# Fitting an antibody to a mycobacterial esterase

How does an antibody grip a surface that is part charged, part polar and part greasy? This site on a Mycobacteriaceae esterase combines a helix bearing arginine and glutamate with loops offering hydroxyls, backbone groups and tryptophans. A binder must replace the hydrogen bonds these groups make with water while fitting closely around them.

Target sequence: MVAVDGGGGYWHKRASGDDAGSMVLDELLPMLTDQGLDTSRVGFIGWSMGGYGALLLGARLGPARTAAICAVSPALWTSPGAAAPGAFDDAADYEANSVWGLPALGQIPVRIDCGNSDPFASATREFIAQLPNPPAGGFSPGGHDGGFWSQQLPAEISWLAPLLVRG

Starting antibody Fv: VH: EVQLVESGGGLVQPGGSLRLSCAASGFTFSSYTMHWVRQAPGKGLEWVARIWVKNGVTNYADSVKGRFTISADTSKNTAYLQMNSLRAEDTAVYYCARPDYDKNIPRLHYWGQGTLVTVSS VL: DIQMTQSPSSLSASVGDRVTITCRASQDIYSELAWYQQKPGKAPKLLIYSADKLESGVPSRFSGSGSGTDFTLTISSLQPEDFATYYCQQNFDAPWTFGQGTKVEIK

Predicted complex (target, then binder):
């Protein structure tokens, strides 16, 4: 398991030149392979902004290499106008980096957990509704906070681990 | 300016078919869901169907499932409601509607003026 | 499906009155509730979303409250233009069901 800090760029290429998503796919995964780790099938897990990143990068890496995606309280916006300031450069940037309607998410095992009191709960319900297949996970009591994320983590790891193992 | 214009309503016999259109303008059509909501004369509002324009995922009310099909054509910025096996209880004004998401909370802010469908012998 | 029950079905009130309309969901919908106004021959107009948030351009005499299963629309000082039918709608889960409506008549 490798943890990555994506900074404030929301896991995609920005007008500033920042691109934590390409760093993961083009630099980190090859580096882990060179260190002897098996990166032929990869699982992604993250919360909040990292939950969005798990969906985006997992879909971009594709169903052949992405074994599973676990998005926890993902930071999702249903339109460019709904997005937090600084999440995207403009509407074109939002559309180019949207996780909404990505076909790969119908071909990869997806788990989504979100607290019922989370500010992203409404958008997360809309996201789940438009997925081609129902994801694992669900909604339970909690907010957008580390307590909820820590409480969910054992179940998320238990779900994720068998999907990373061949056979 | 967001505009929704329904058309295709009219008189049809029971068992017949009709296709409604909702011409959309003033927004990026593929970025939204499109909804149909109907209202029988003197009755309340009934949600009928929605489509995620980008990927074609749909939902239907039980009362129309299997008989109605919602679709979208991004080249024409138009949503459609194909209504088959029509019954008298399908008589209603049919509105198309689009959500507003500007506070990340979906809600049907934009409505057309409606098109009347009358199912009668 | 989530059933939405409004009360009362109709009411008569005078200009300046405080009017209260209630809506009950058949299950917990948290705050995923909207209120609409509809005048005869017109499309519905969104008033309130997320149970208590006022839509842009809607007069401040309209307010919403509640969470879970019980919700209220309040008109603090009824005006002649408020003669209409009011609907609640849940947007928690498809189908996005409406209440049956409350007709408000001005005396």
């Amino acid at each position: 398991m490798v943890a990555v800090d994506g900074g404030g760029g929301y896991w995609h290429k920005r007008a500033s030149g920042d691109d934590a998503g390409s760093m993961v796919l083009d630099e980190l995964l090859p580096m882990l392979t060179d260190q002897g780790l098996d990166t032929s099938r990869v699982g992604f897990i993250g919360w909040s902004m990292g939950g969005y990143g798990a969906l985006l990068l997992g879909a971009r890496l594709g169903p052949a290499r992405t074994a599973a995606i676990c998005a926890v309280s993902p930071a999702l916006w249903t339109s460019p106008g709904a997005a937090a300031p600084g999440a995207f450069d403009d509407a074109a940037d939002y559309e180019a980096n949207s996780v909404w309607g990505l076909p790969a998410l119908g071909q990869i095992p997806v788990r989504i957990d979100c607290g019922n009191s989370d500010p992203f709960a409404s958008a997360t319900r809309e996201f789940i509704a438009q997925l081609p297949n129902p994801p694992a996970g669900g909604f339970s009591p909690g907010g957008h906070d580390g307590g909820f994320w820590s409480q969910q983590l054992p179940a998320e790891i238990s779900w994720l681990a068998p999907l990373l193992v061949r056979g | 300016e967001v505009q929704l214009v329904e058309s295709g309503g009219g008189l049809v016999q029971p068992g017949g078919s009709l296709r409604l259109s909702c011409a959309a303008s003033g927004f990026t059509f593929s970025s939204y869901t499109m909804h149909w909501v109907r209202q029988a004369p003197g009755k309340g509002l009934e949600w009928v169907a929605r489509i995620w324009v980008k990927n074609g995922v749909t939902n239907y009310a039980d009362s129309v499932k299997g008989r109605f099909t919602i679709s979208a054509d991004t080249s024409k910025n138009t949503a459609y409601l194909q209504m088959n096996s029509l019954r008298a209880e399908d008589t209603a004004v049919y509105y198309c509607a689009r959500p507003d998401y500007d506070k990340n909370i979906p809600r049907l802010h934009y409505w057309g003026q409606g098109t009347l469908v009358t199912v009668s012998s | 499906d989530i059933q939405m029950t409004q009360s009362p079905s109709s009411l008569s009130a005078s200009v300046g009155d405080r009017v209260t309309i209630t809506c009950r969901a058949s299950q917990d919908i948290y705050s995923e509730l909207a209120w609409y106004q509809q005048k005869p021959g017109k499309a519905p107009k969104l008033l309130i979303y997320s149970a208590d948030k006022l839509e842009s351009g809607v007069p401040s005499r309209f307010s919403g409250s509640g969470s879970g299963t019980d919700f209220t629309l309040t008109i603090s000082s009824l005006q002649p233009e408020d003669f209409a039918t009011y609907y609640c709608q849940q947007n928690f889960d498809a189908p996005w069901t409406f209440g049956q409506g409350t007709k408000v008549e001005i005396k």

H: marks the binder's heavy chain and L: its light chain, while residues without a prefix belong to the target. Numbering runs sequentially along each chain rather than following an antibody scheme. Every structure and outcome here is computed, and none has been measured. Each round edits the working design, the best so far, and is compared with it.

## Round 1. What does H:N104→L do in CDR-H3?

The variant ranks far worse and is dropped. H:N104 hydrogen-bonds to T78 and to the backbone of L76 and T78, while resting against W77 and A82. With leucine, the complex cannot be modelled reliably. Leucine is similar in size but lacks the amide, so it probably leaves those polar groups without a partner.

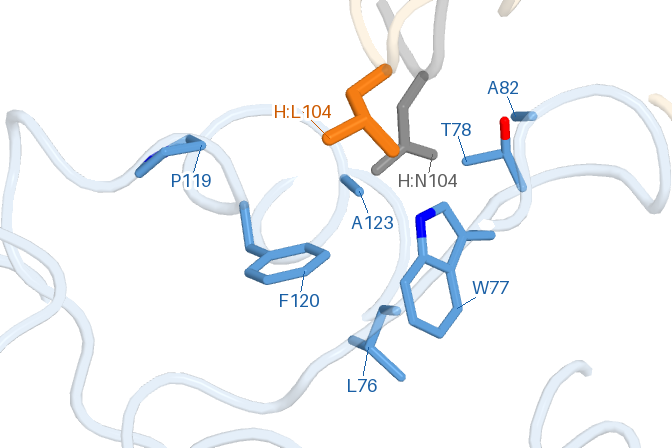
H:N104→L beside L76, W77, T78 and A82, with the old side chain gray, the new one orange and target residues blue. Each close-up shows one of several predicted models, with close polar atoms joined by dashes; the discussion ignores those that don't recur across predictions.

## Round 2. How does L:Y30→K fare in CDR-L1?

It comes out behind in the prediction, so tyrosine stays. L:Y30 lies against N116 and hydrogen-bonds to it, whereas lysine finds no lasting partner. Elsewhere, H:Y101 loses touch with S79. A flexible, charged chain seems a poor substitute for a flat ring with a hydroxyl.

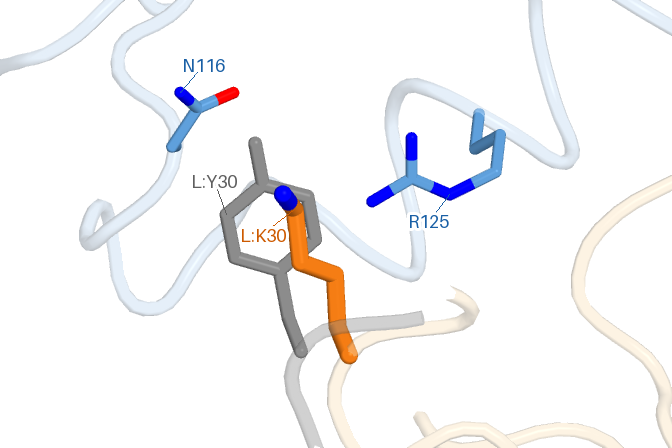
L:Y30→K with N116 and R125.

## Round 3. What follows from H:P106→L in CDR-H3?

This edit is predicted to be strongly deleterious and is discarded. H:P106 sits against E126 on the target helix, and the leucine variant has no dependable binding pose. Proline restricts its own backbone, so replacing it may loosen the loop that also carries H:N104.

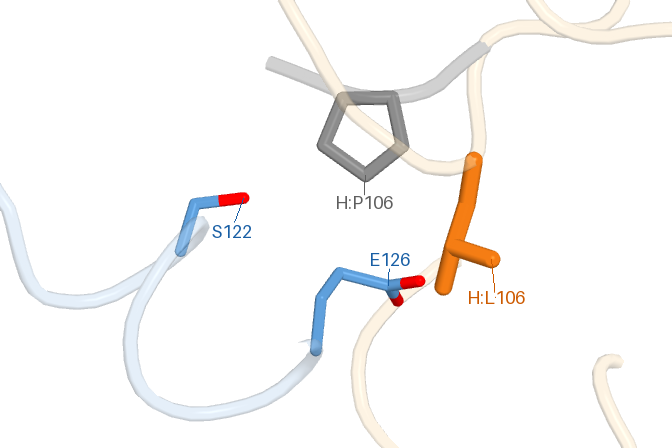
H:P106→L laid onto the earlier design's pose, with S122 and E126.

## Round 4. And an aromatic ring there, H:P106→F?

Phenylalanine also ranks far worse, and proline remains. The fit against E126 gives way to an uncertain placement of the antibody. Added hydrophobic surface apparently cannot replace proline's compact, constrained shape.

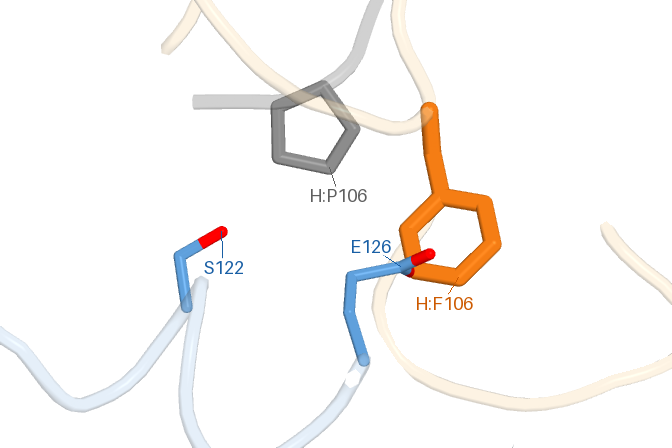
H:P106→F laid onto the earlier design's pose, with S122 and E126.

## Round 5. What is the effect of H:W52→N in CDR-H2?

The variant falls far behind in the prediction and is set aside. H:W52 spans W100, E126 and Q130, linking a target loop to the helix. With asparagine, no trustworthy pose emerges. A small amide probably cannot cover the surface that the broad indole ring does.

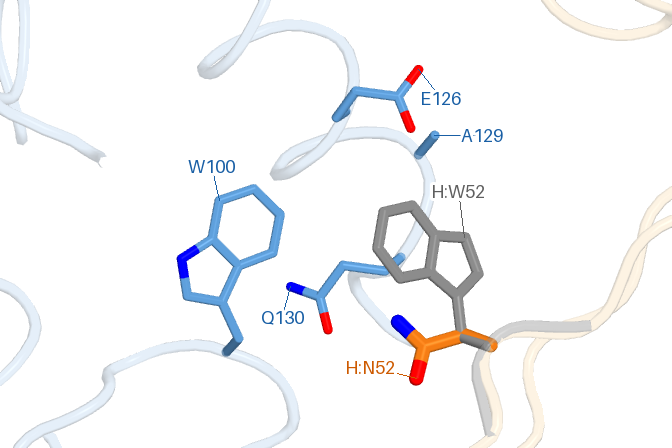
H:W52→N laid onto the earlier design's pose, with W100, E126, A129 and Q130.

## Round 6. How does the pair H:N104→D / L:A94→L perform?

It ranks far worse, and neither edit is kept. The bonds from H:N104 to L76 and T78 are replaced by no clear binding arrangement. Aspartate keeps asparagine's shape but cannot donate a side-chain hydrogen bond to a backbone carbonyl, which may matter here. However, L:A94 in CDR-L3, which has no regular target contact, grows at the same time and could share the blame.

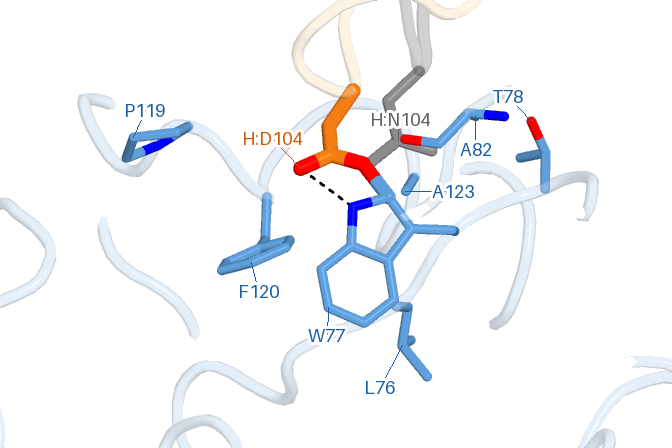
H:N104→D with L76, W77, T78 and A82.

## Round 7. What about H:P106→N?

Asparagine is predicted to be strongly deleterious, leaving the working design unchanged. An amide could in principle hydrogen-bond to E126, proline's neighbour, but the modelled complex becomes unreliable. Since a modest polar residue fails as the greasy ones do, loss of the proline ring is the likelier common cause.

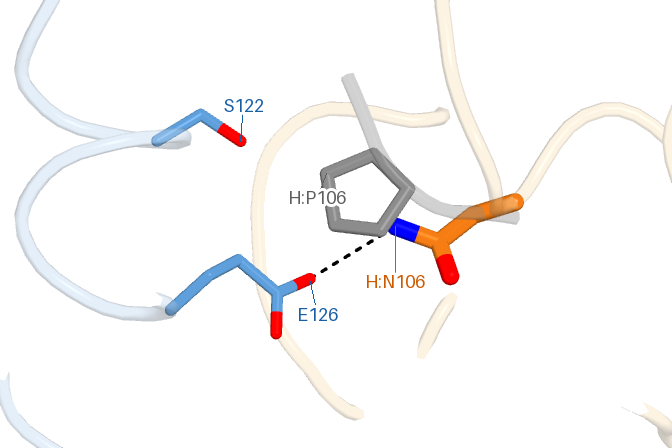
H:P106→N with S122 and E126.

## Round 8. Where does H:Y101→S in CDR-H3 lead?

The edit is predicted to be about neutral and is not adopted. Tyrosine leans on T78 and S79, while serine makes backbone-mediated hydrogen bonds with S79 and A82. These may offset the lost ring contact, suggesting that this target loop can be engaged in more than one way.

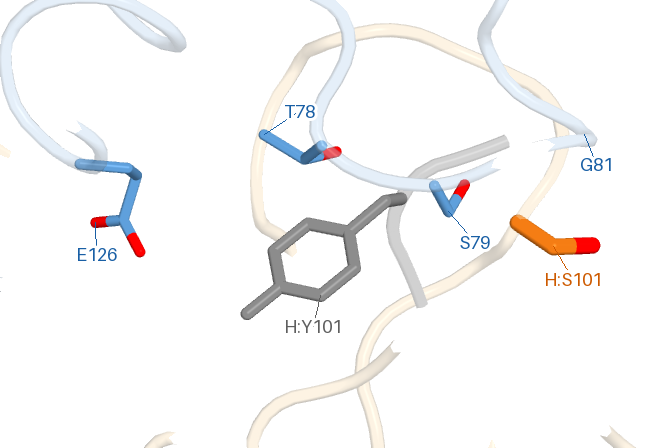
H:Y101→S with T78, S79, G81 and E126.

## Round 9. What comes of H:Y101→R / H:D102→L?

Together they rank far worse and are dropped. Beforehand, H:Y101 meets T78 and S79 and H:D102 grazes G81. Afterwards, the antibody has no convincing position. The pair adds a positive charge, removes a negative one and brings a greasy group near a polar loop, but these possible causes cannot be separated.

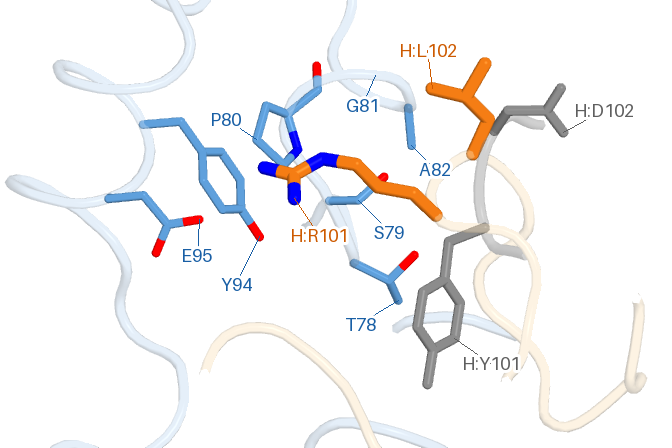
H:Y101→R / H:D102→L laid onto the earlier design's pose, with T78, S79, G81, A82 and E95.

## Round 10. How does CDR-H2 respond to H:K54→Y?

Tyrosine comes out far behind in the prediction, so lysine stays. H:K54 hydrogen-bonds to the backbone of W100, and the variant yields no credible docking. A stiff ring may be unable to reach that backbone, or may crowd the loop around it.

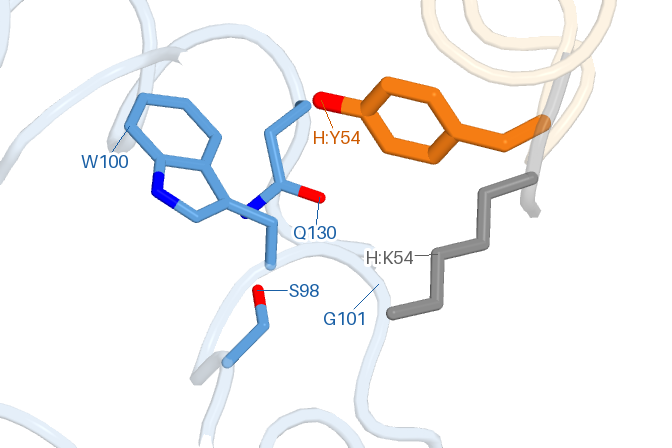
H:K54→Y with S98, W100, G101 and Q130.

## Round 11. What does H:T33→S change in CDR-H1?

It ranks better and becomes the working design. Threonine has no persistent target contact, and serine only brushes E126. The larger change is at H:Y101, which gives up resting on S79, gains a backbone hydrogen bond with T78, and now both lies against E126 and hydrogen-bonds to it. Removing threonine's methyl group plausibly makes room for this rearrangement.

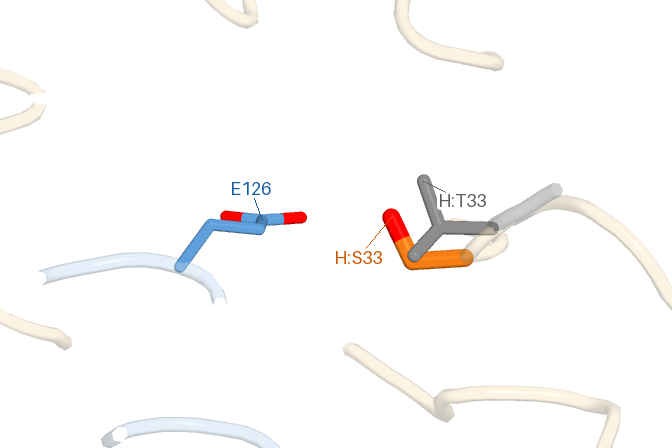
H:T33→S with E126.

## Round 12. How does L:F92→L play out in CDR-L3?

Leucine comes out ahead in the prediction and is carried forward. Both residues rest against R125, while the salt bridge from H:R50 to E126 disappears in the variant. The contacts do not explain the gain, though they suggest that neither the aromatic ring nor that salt bridge is essential.

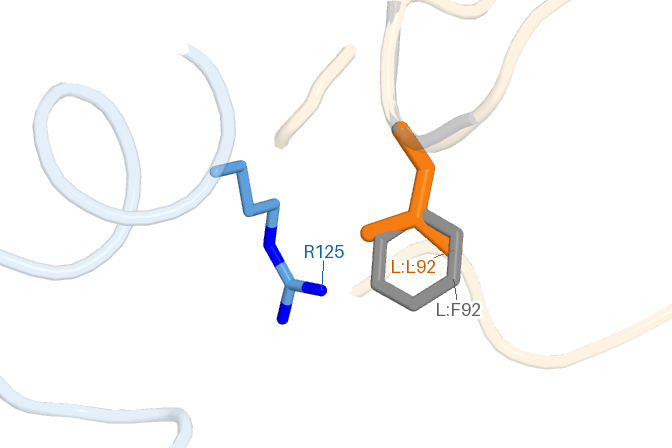
L:F92→L with R125.

## Round 13. What happens with H:P106→Q?

The variant ranks far worse and is not kept. In the working design, proline nestles against S122 as well as E126, but with glutamine the binding geometry is unresolved. A longer polar chain does not rescue the position, again pointing to proline's shape and backbone constraint.

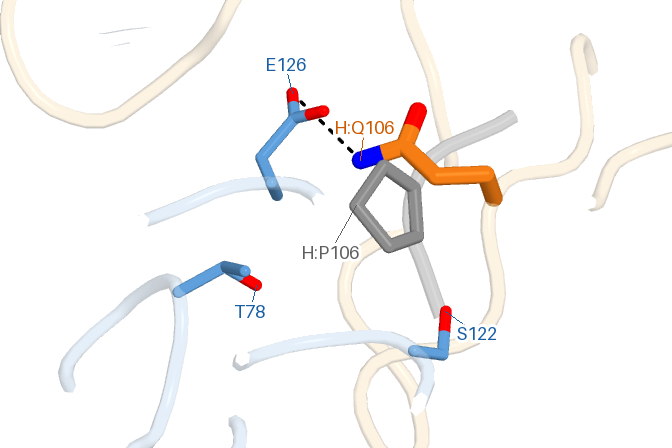
H:P106→Q with T78, S122 and E126.

## Round 14. What results from H:D102→E / H:N104→Y?

The combination is predicted to be strongly deleterious and is discarded. H:D102 lightly contacts S79, G81 and A82, and H:N104 bonds to L76 and T78. The variant cannot be placed with any certainty. Tyrosine may be too bulky for asparagine's niche, consistent with the earlier losses there, but the longer glutamate could contribute too.

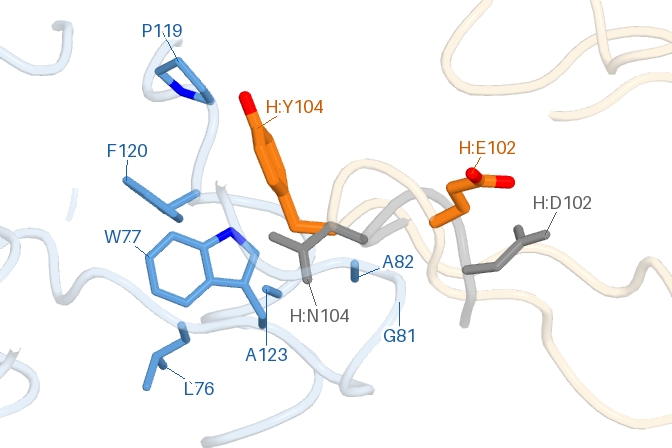
H:D102→E / H:N104→Y with L76, W77, G81 and A82.

## Round 15. How does H:S33→T / L:Y30→K compare?

This pair falls far behind in the prediction, so serine and tyrosine stay. Threonine loses the light contact with E126, and H:Y101 leaves E126 and returns to S79, reversing that shift from round 11. Lysine only skims N116 and R125, losing tyrosine's hydrogen bond, and H:I105 parts from S122. Each edit is unfavorable in an earlier single-edit comparison, so both probably contribute.

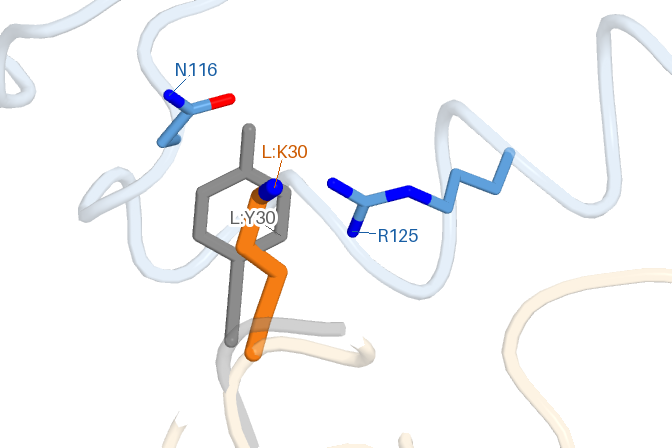
L:Y30→K with N116 and R125.

## Round 16. What does H:I105→D / H:R107→S do in CDR-H3?

The pair ranks better and becomes the working design. Isoleucine lies against S122, whereas aspartate only grazes T78 and S122. Neither arginine nor serine at H:107 holds a target contact. Nearby, H:D102 gains a hydrogen bond to S79, L:E32 settles against S122 and R125, and H:P106 loses its contact with S122. The smaller side chains and more negative charge may help the loops seat near R125, but neither edit can be credited alone.

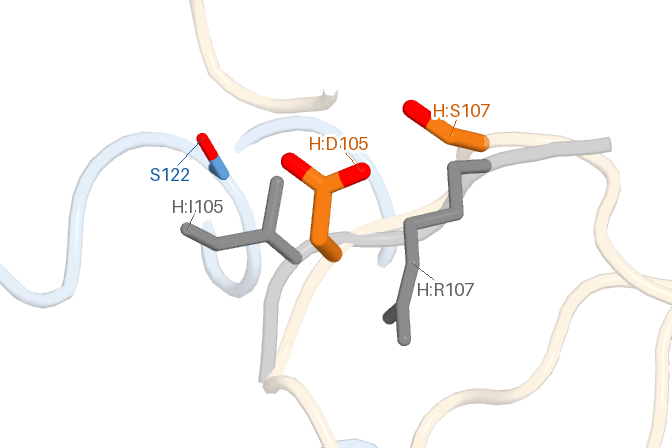
H:I105→D / H:R107→S with S122.

## The resulting design

The best design carries H:T33→S / H:I105→D / H:R107→S / L:F92→L. It ranks far better than the start, and its interface is predicted with confidence.

Final sequence: VH: EVQLVESGGGLVQPGGSLRLSCAASGFTFSSYSMHWVRQAPGKGLEWVARIWVKNGVTNYADSVKGRFTISADTSKNTAYLQMNSLRAEDTAVYYCARPDYDKNDPSLHYWGQGTLVTVSS VL: DIQMTQSPSSLSASVGDRVTITCRASQDIYSELAWYQQKPGKAPKLLIYSADKLESGVPSRFSGSGSGTDFTLTISSLQPEDFATYYCQQNLDAPWTFGQGTKVEIK

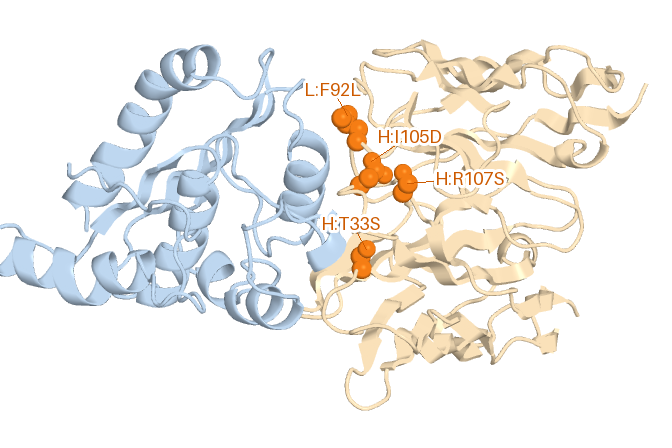
The whole final complex, with the target pale blue, the binder pale orange and side chains that differ from the start shown as orange spheres.

## What this target wants

Along the target loop from L76 to S79, the predictions favor a compact amide at H:104, supported by hydrogen bonds from H:D102 and the H:Y101 backbone. Against the helix, they favor proline at H:106 and a small serine at H:33, which appears to let H:Y101 reach E126. R125 is met by an acid at L:32 and by leucine at L:92, which ranks above phenylalanine.

Across W100 and Q130, the models favor a broad ring at H:52, and beside N116 they prefer tyrosine to lysine at L:30. H:S31 bonding to E95, H:N55 bonding to Q130, and nonpolar contacts from H:V57 and L:W96 complete the interface, though these positions, like L:32, are untested.

The predictions argue against replacing H:P106 or H:N104, shrinking H:W52, or putting tyrosine at H:54, even though the lysine's hydrogen bond is absent from the final model. They favor keeping these residues and trimming side chains around them, with H:D105 and H:S107 supported only as a pair.